Biochemist: The target is L-rhamnose mutarotase from bacteria.

Target sequence: MQKFGQVIRLKPEHYDEYVKAHAEVWPEVLAQIKASHIQNYSIFHHDGLLFAYFEYVGHDFEGDMAAMAADPITQKWWAWMKPMQQPLPEAGEAWWQNMEQVFELN

Starting binder: SEEEEEEMLKAYQNQVKILEEPDFLKDFDEEQLKTFAKALIIIIKRLKKSKNAGSARAKYLIIEFPKIIKKLIKLIKLKKKKKKKKKQ

Modelled complex:
Amino acid sequence: MQKFGQVIRLKPEHYDEYVKAHAEVWPEVLAQIKASHIQNYSIFHHDGLLFAYFEYVGHDFEGDMAAMAADPITQKWWAWMKPMQQPLPEAGEAWWQNMEQVFELN
Amino acid sequence: SEEEEEEMLKAYQNQVKILEEPDFLKDFDEEQLKTFAKALIIIIKRLKKSKNAGSARAKYLIIEFPKIIKKLIKLIKLKKKKKKKKKQ
Repeated sequence: MQKFGQVIRLKPEHYDEYVKAHAEVWPEVLAQIKASHIQNYSIFHHDGLLFAYFEYVGHDFEGDMAAMAADPITQKWWAWMKPMQQPLPEAGEAWWQNMEQVFELN
Repeated sequence: SEEEEEEMLKAYQNQVKILEEPDFLKDFDEEQLKTFAKALIIIIKRLKKSKNAGSARAKYLIIEFPKIIKKLIKLIKLKKKKKKKKKQ
């Protein structure tokens, strides 16, 4: 099992729309996340930043992420979400910035 | 398992069917179309290198995804042409 912590900025004018959309995420998007072996997926907001936590329990992370990106409904969802977000400068080509895990209690 | 492969094949067949709908991609901008094309290319590249390269699913996708990628590239070029005309 791999644990992921990620951060990205949310544009302040899109806060209400983002929160409302995530109260009723499309069922097909949720199904694809589960099919890609992601669990315990949470997104938190504070001071213009979104913090995501999720766990990956599959055996082929690169393959499962590629399958998610190939899903046309997921791509439609990302096409709606990404204009509301602003990647951090240090993220480079990645949209969400991966954070370093500095503590774990199992 | 054979059942898991059959289910995956049916899911990808449905995804190809969705992408053949003429209006599905109409609101995607140039960068969104590029991101989608890159994702499909990654899947094909991985399937060709995998132990499942001979599966019905792999054979289907190796044929169908390049057709969709060509369609995406045509749409990208059309978006670039419209953008260039608006700048003039």

Structural biologist: All structures and changes in binding here are computed, not measured at the bench.

Biochemist: The first round changes the binder's alanine 11 to lysine and glutamine 15 to asparagine. What happens?

Structural biologist: A large predicted gain, and both mutations carry forward. In the first helix, Ala11 had no steady contact, whereas Lys11 hydrogen-bonds to target Gln32 and forms a salt bridge with target Asp71. Asn15 gives up glutamine's hydrogen bond to Asp71 but stays against target Pro72. Charge pairing may help, though neither mutation is tested alone.

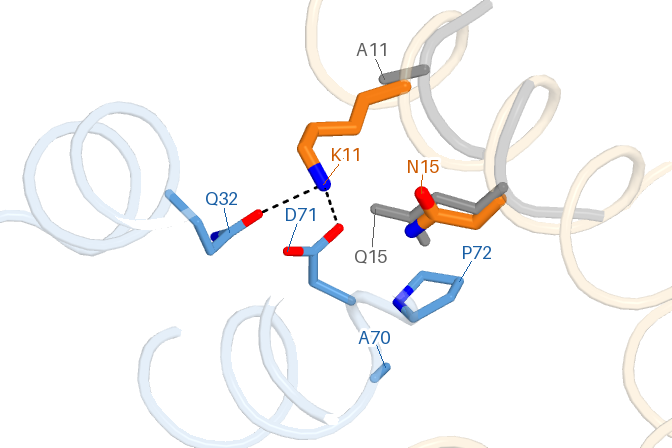
Alanine 11 to lysine and glutamine 15 to asparagine near target Gln32, Asp71 and Pro72, with old side chains gray, new ones orange and target residues blue. Throughout, dashed lines are the polar contacts of just the one model drawn; the description keeps to bonds found in a majority of the models.

Biochemist: What about leucine 19 to tryptophan with isoleucine 43 to phenylalanine?

Structural biologist: That badly underperforms the best design so far in silico. Trp19 still meets target Pro72, while position 43, in the second helix, shifts from target Ala66 and Ala67 to Ala67 and Ala70. Bulk may be awkward here, but the contacts don't explain the loss.

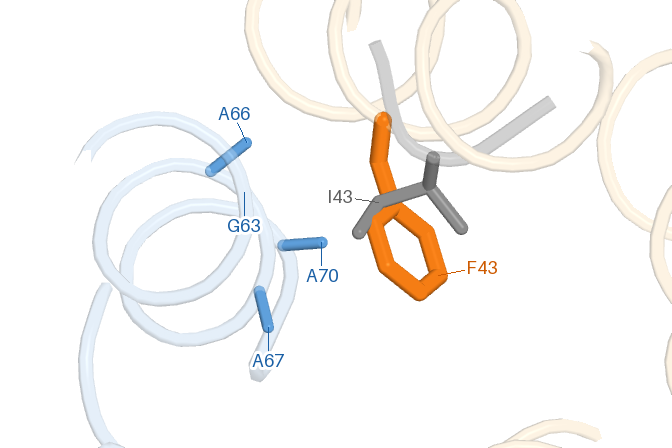
Isoleucine 43 to phenylalanine beside target Ala66, Ala67 and Ala70.

Biochemist: Phenylalanine 28 to leucine and leucine 40 to alanine?

Structural biologist: A large predicted loss. Phe28, in the loop between those helices, rests against target Gln75 and Lys76; leucine only grazes Gln75. Ala40 loses a light touch on target Ala70. Smaller side chains probably leave this surface poorly covered.

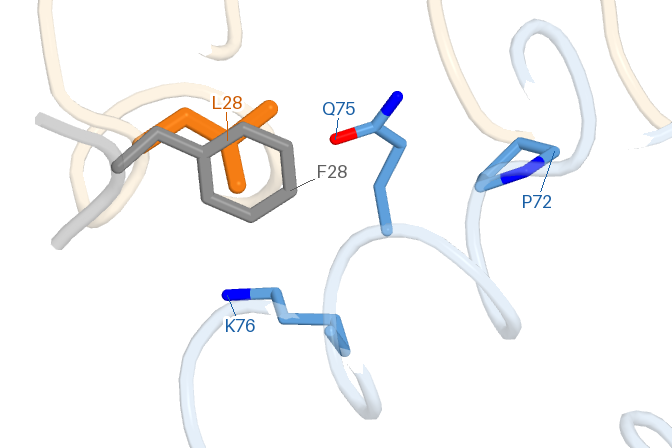
Phenylalanine 28 to leucine near target Gln75 and Lys76.

Biochemist: Phenylalanine 28 to arginine, glutamine 32 to isoleucine and threonine 35 to valine?

Structural biologist: Together they are expected to hurt greatly. Arg28 merely skims target Lys76 and Ala79, plausibly a poor substitute for a ring beside that positive lysine. In the second helix, Ile32 loses glutamine's contact with target Ala79, and Val35 stays as peripheral as threonine.

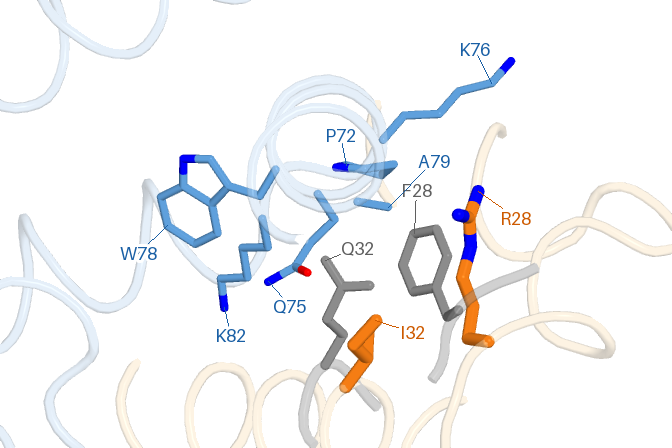
Glutamine 32 to isoleucine and phenylalanine 28 to arginine near target Gln75, Lys76 and Ala79.

Biochemist: Lysine 11 to arginine and isoleucine 43 to valine?

Structural biologist: Essentially no predicted change, so neither is kept. Arg11 preserves the hydrogen bond to target Gln32 and trades the Asp71 salt bridge for packing against target Gln32 and Ala35. Val43 keeps target Ala66 but lets go of Ala67.

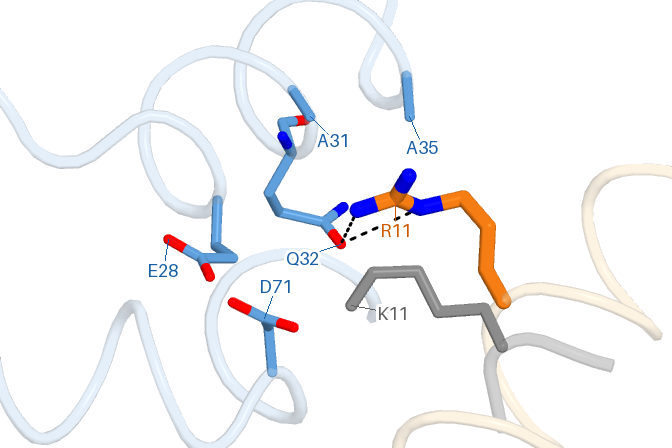
Lysine 11 to arginine near target Gln32, Ala35 and Asp71.

Biochemist: Phenylalanine 24 to glutamate with arginine 46 to glycine?

Structural biologist: The predicted loss is large, and the binder shifts. The loop's Phe24 lay against target Pro72 and Lys76. Arg46, in the second helix, made salt bridges with target Asp60 and Asp64 and a hydrogen bond to the Gly63 backbone. Neither replacement holds a steady contact, so both ends of the interface probably lose their anchors.

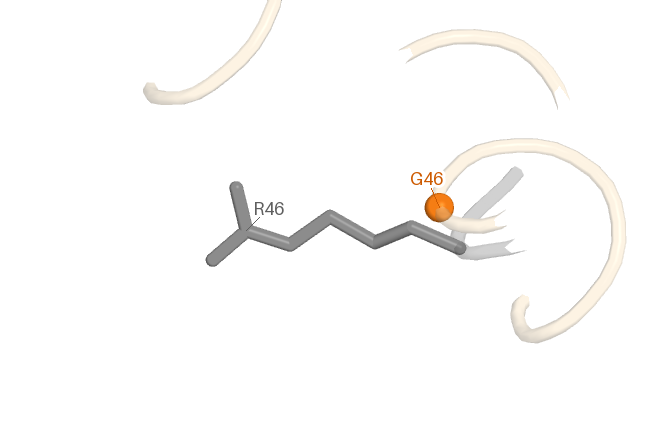
Arginine 46 to glycine, with the old binder laid onto the new pose and no target residue close enough to draw.

Biochemist: Phenylalanine 24 to leucine and glutamine 32 to arginine?

Structural biologist: This underperforms heavily in silico. Leu24 retains target Lys76 but loses Pro72. Arg32 leaves target Ala79 and hydrogen-bonds to Gln75, bringing its positive charge near target Lys82. Lost packing and repulsion could both contribute.

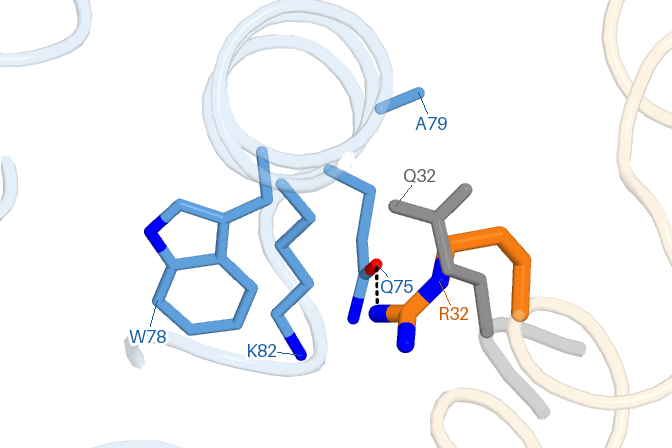
Glutamine 32 to arginine near target Gln75, Ala79 and Lys82.

Biochemist: Aspartate 27 to asparagine, phenylalanine 36 to lysine and isoleucine 42 to phenylalanine?

Structural biologist: A large predicted loss, with no reliable placement of the binder, so new contacts are unknown. The loop's Asp27 had no steady partner. In the second helix, Phe36 covered target Ala70, Pro72 and Gln75, and Ile42 met target Glu62 and Ala66. A charge on the largely nonpolar patch under position 36 may be costly.

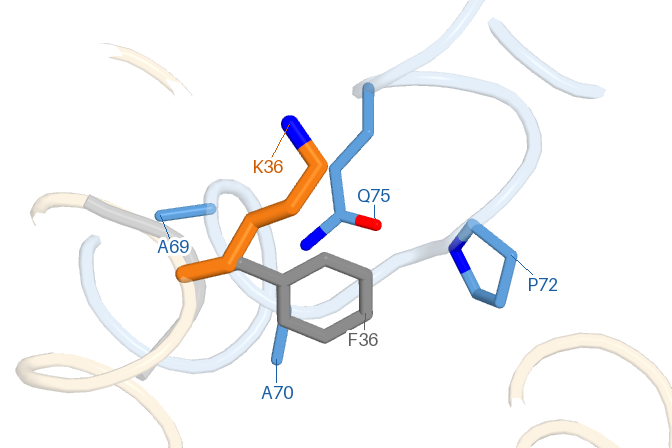
Phenylalanine 36 to lysine near target Ala70, Pro72 and Gln75.

Biochemist: Phenylalanine 24 to leucine and phenylalanine 28 to arginine together?

Structural biologist: They are expected to hurt a great deal. Leu24 loses target Pro72 and hardly reaches Lys76, while Arg28 keeps only target Gln75. The loop seems to need its rings to cover the proline and the lysine's hydrocarbon stem.

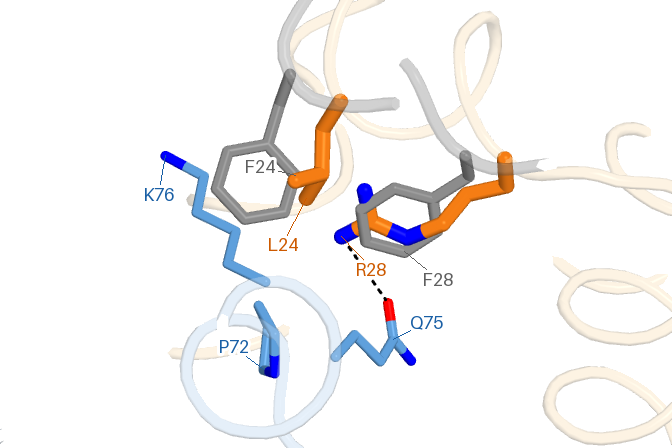
Phenylalanine 28 to arginine and phenylalanine 24 to leucine near target Pro72, Gln75 and Lys76.

Biochemist: Lysine 11 to leucine, glutamine 32 to valine and phenylalanine 36 to tyrosine?

Structural biologist: The prediction stays about level, and none is adopted. Leu11 forfeits lysine's polar bonds, Val32 loses target Ala79, and Tyr36 keeps phenylalanine's partners. Binder Met8 gains contact with target Ala35 and Ala67, perhaps compensating. Lys11 therefore looks replaceable, at least in this combination.

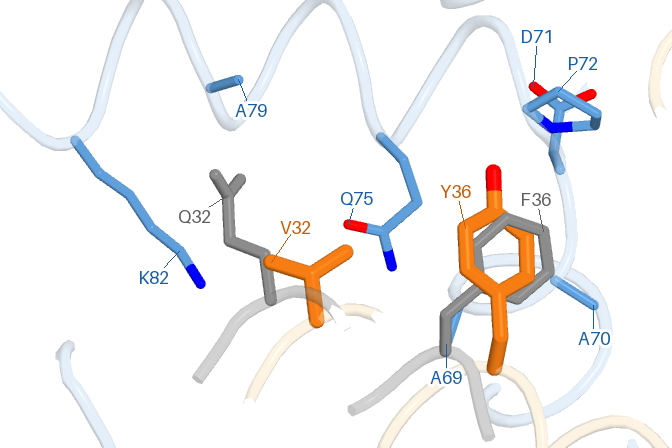
Phenylalanine 36 to tyrosine and glutamine 32 to valine near target Ala70, Pro72, Gln75 and Ala79.

Biochemist: Phenylalanine 24 to aspartate and isoleucine 42 to valine?

Structural biologist: In silico, the pair underperforms by a wide margin. Val42 still meets target Glu62 and Ala66, but Asp24 abandons target Pro72 and Lys76. That makes the missing ring the likelier cause.

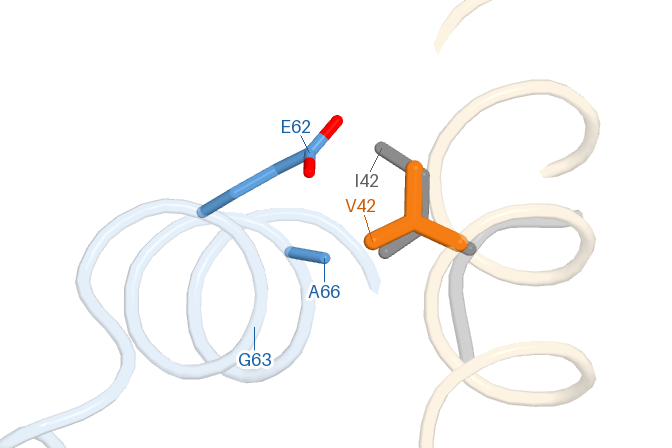
Isoleucine 42 to valine beside target Glu62 and Ala66.

Biochemist: Phenylalanine 28 to tryptophan and phenylalanine 36 to tryptophan?

Structural biologist: A steep predicted loss. Trp36 keeps the old contacts and adds a hydrogen bond to the backbone of target Ala70. However, Trp28 loses target Lys76, as does the hydrogen bond from binder Phe24's backbone. Ring shape may matter as much as aromatic character.

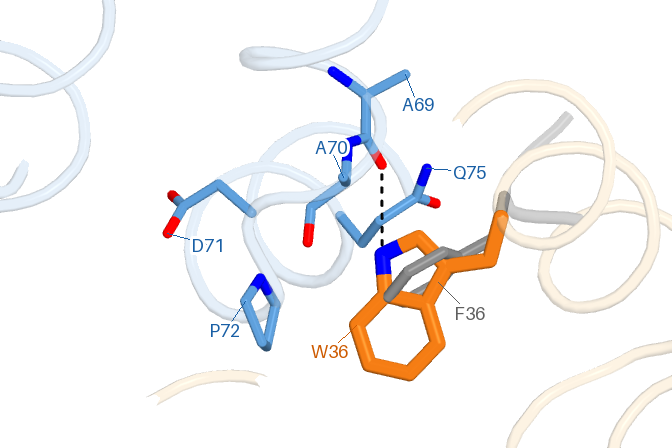
Phenylalanine 36 to tryptophan near target Ala70, Pro72 and Gln75.

Biochemist: Asparagine 15 to histidine and alanine 39 to isoleucine?

Structural biologist: That is expected to hurt. His15 keeps target Pro72 and adds contact with Asp71, whose salt bridge with binder Lys11 disappears. In the second helix, Ala39 sat against target Ala66, Ala69 and Ala70; isoleucine loses Ala66, as does binder Ile42. The larger side chain may prop the helices apart.

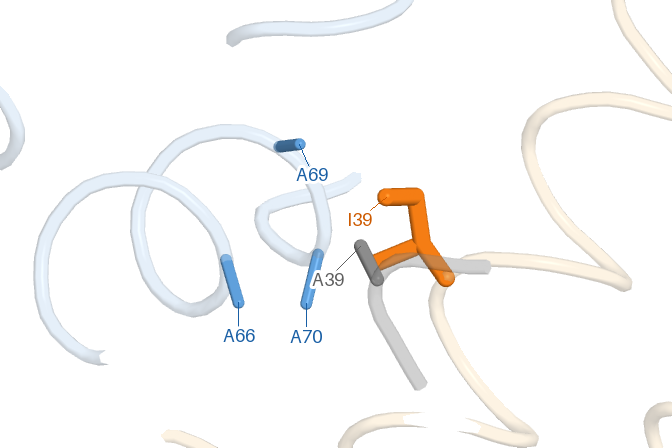
Alanine 39 to isoleucine facing target Ala66, Ala69 and Ala70.

Biochemist: Leucine 19 to tyrosine and phenylalanine 36 to glutamine?

Structural biologist: This outperforms the best design so far in silico, and both mutations stay. Tyr19, in the first helix, keeps leucine's contact with target Pro72 and adds a hydrogen bond to the Ala70 backbone. Gln36 retains only target Gln75, releasing Ala70 and Pro72. It may make room for the tyrosine, but their contributions can't be separated.

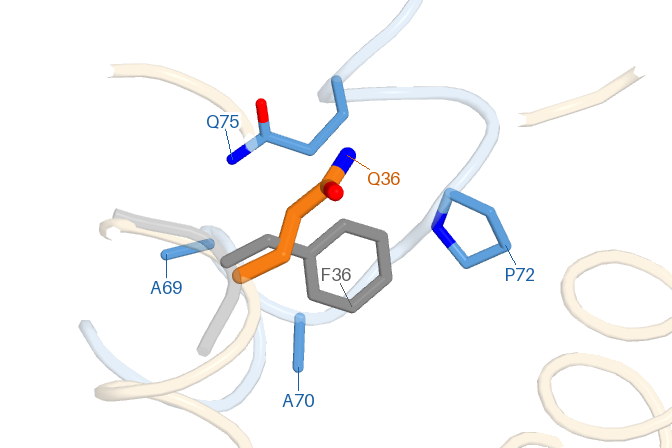
Phenylalanine 36 to glutamine near target Ala70, Pro72 and Gln75.

Biochemist: Glutamine 32 to serine, threonine 35 to glutamate and isoleucine 43 to valine?

Structural biologist: A predicted gain, so all three carry forward. Thr35 only brushed the target, whereas Glu35 hydrogen-bonds to its Gln75, leans on Trp78 and forms a salt bridge with Lys82. Ser32 and Val43 give up target Ala79 and Ala67, respectively, so the glutamate is the likeliest contributor, though it isn't isolated.

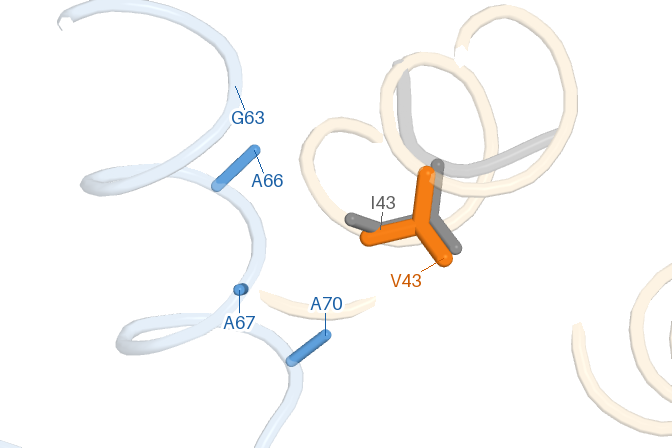
Isoleucine 43 to valine beside target Ala66 and Ala67.

Biochemist: Alanine 39 to glutamate, leucine 40 to valine and arginine 46 to serine?

Structural biologist: These are expected to hurt severely, and the binder's position becomes uncertain. Glu39 would face the target's nonpolar alanines, Val40 shortens a side chain that touched target Ala70, and serine cannot replace Arg46's salt bridges. Any of these could matter.

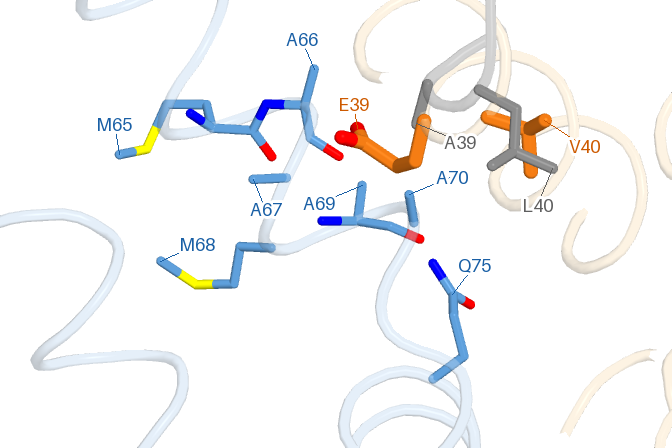
Alanine 39 to glutamate and leucine 40 to valine, laid onto the earlier pose near target Ala66, Ala69 and Ala70.

Biochemist: Which design is best overall?

Structural biologist: The one from round fifteen, with Lys11, Asn15, Tyr19, Ser32, Glu35, Gln36 and Val43. It far outperforms the start in silico, with a confidently modelled interface.

Final binder: SEEEEEEMLKKYQNNVKIYEEPDFLKDFDEESLKEQAKALIIVIKRLKKSKNAGSARAKYLIIEFPKIIKKLIKLIKLKKKKKKKKKQ

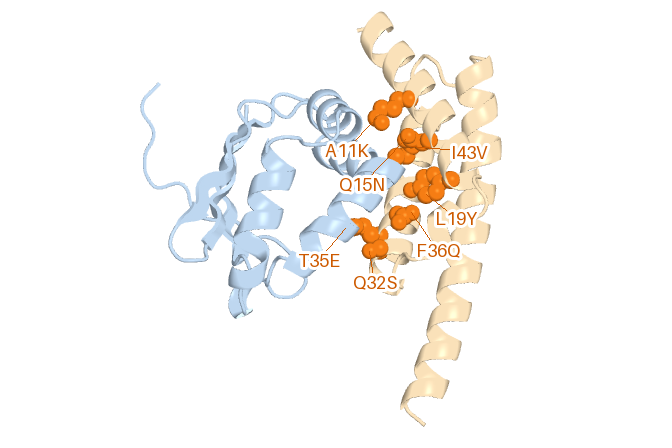
The final complex, with the target pale blue, the binder pale orange and side chains that differ from the start as orange spheres.

Biochemist: What does this target want from a binder?

Structural biologist: The predictions favor Phe24 and Phe28 covering target Pro72, Gln75 and Lys76, and Tyr19 reaching the target's Ala70 backbone, paired with Gln36. Against the target's alanine-rich helix, they favor a small Ala39 flanked by aliphatic residues at 40, 42 and 43. Around the edges, they favor complementary charges: Arg46 for target Asp60 and Asp64, Glu35 for target Lys82 and, less strictly, Lys11 for target Asp71.

Mutations always came in groups, so individual roles are inferred. Still, the predictions argue against replacing either loop phenylalanine, removing Arg46, putting bulk or charge against the target's alanines, or placing a positive charge beside its Lys82.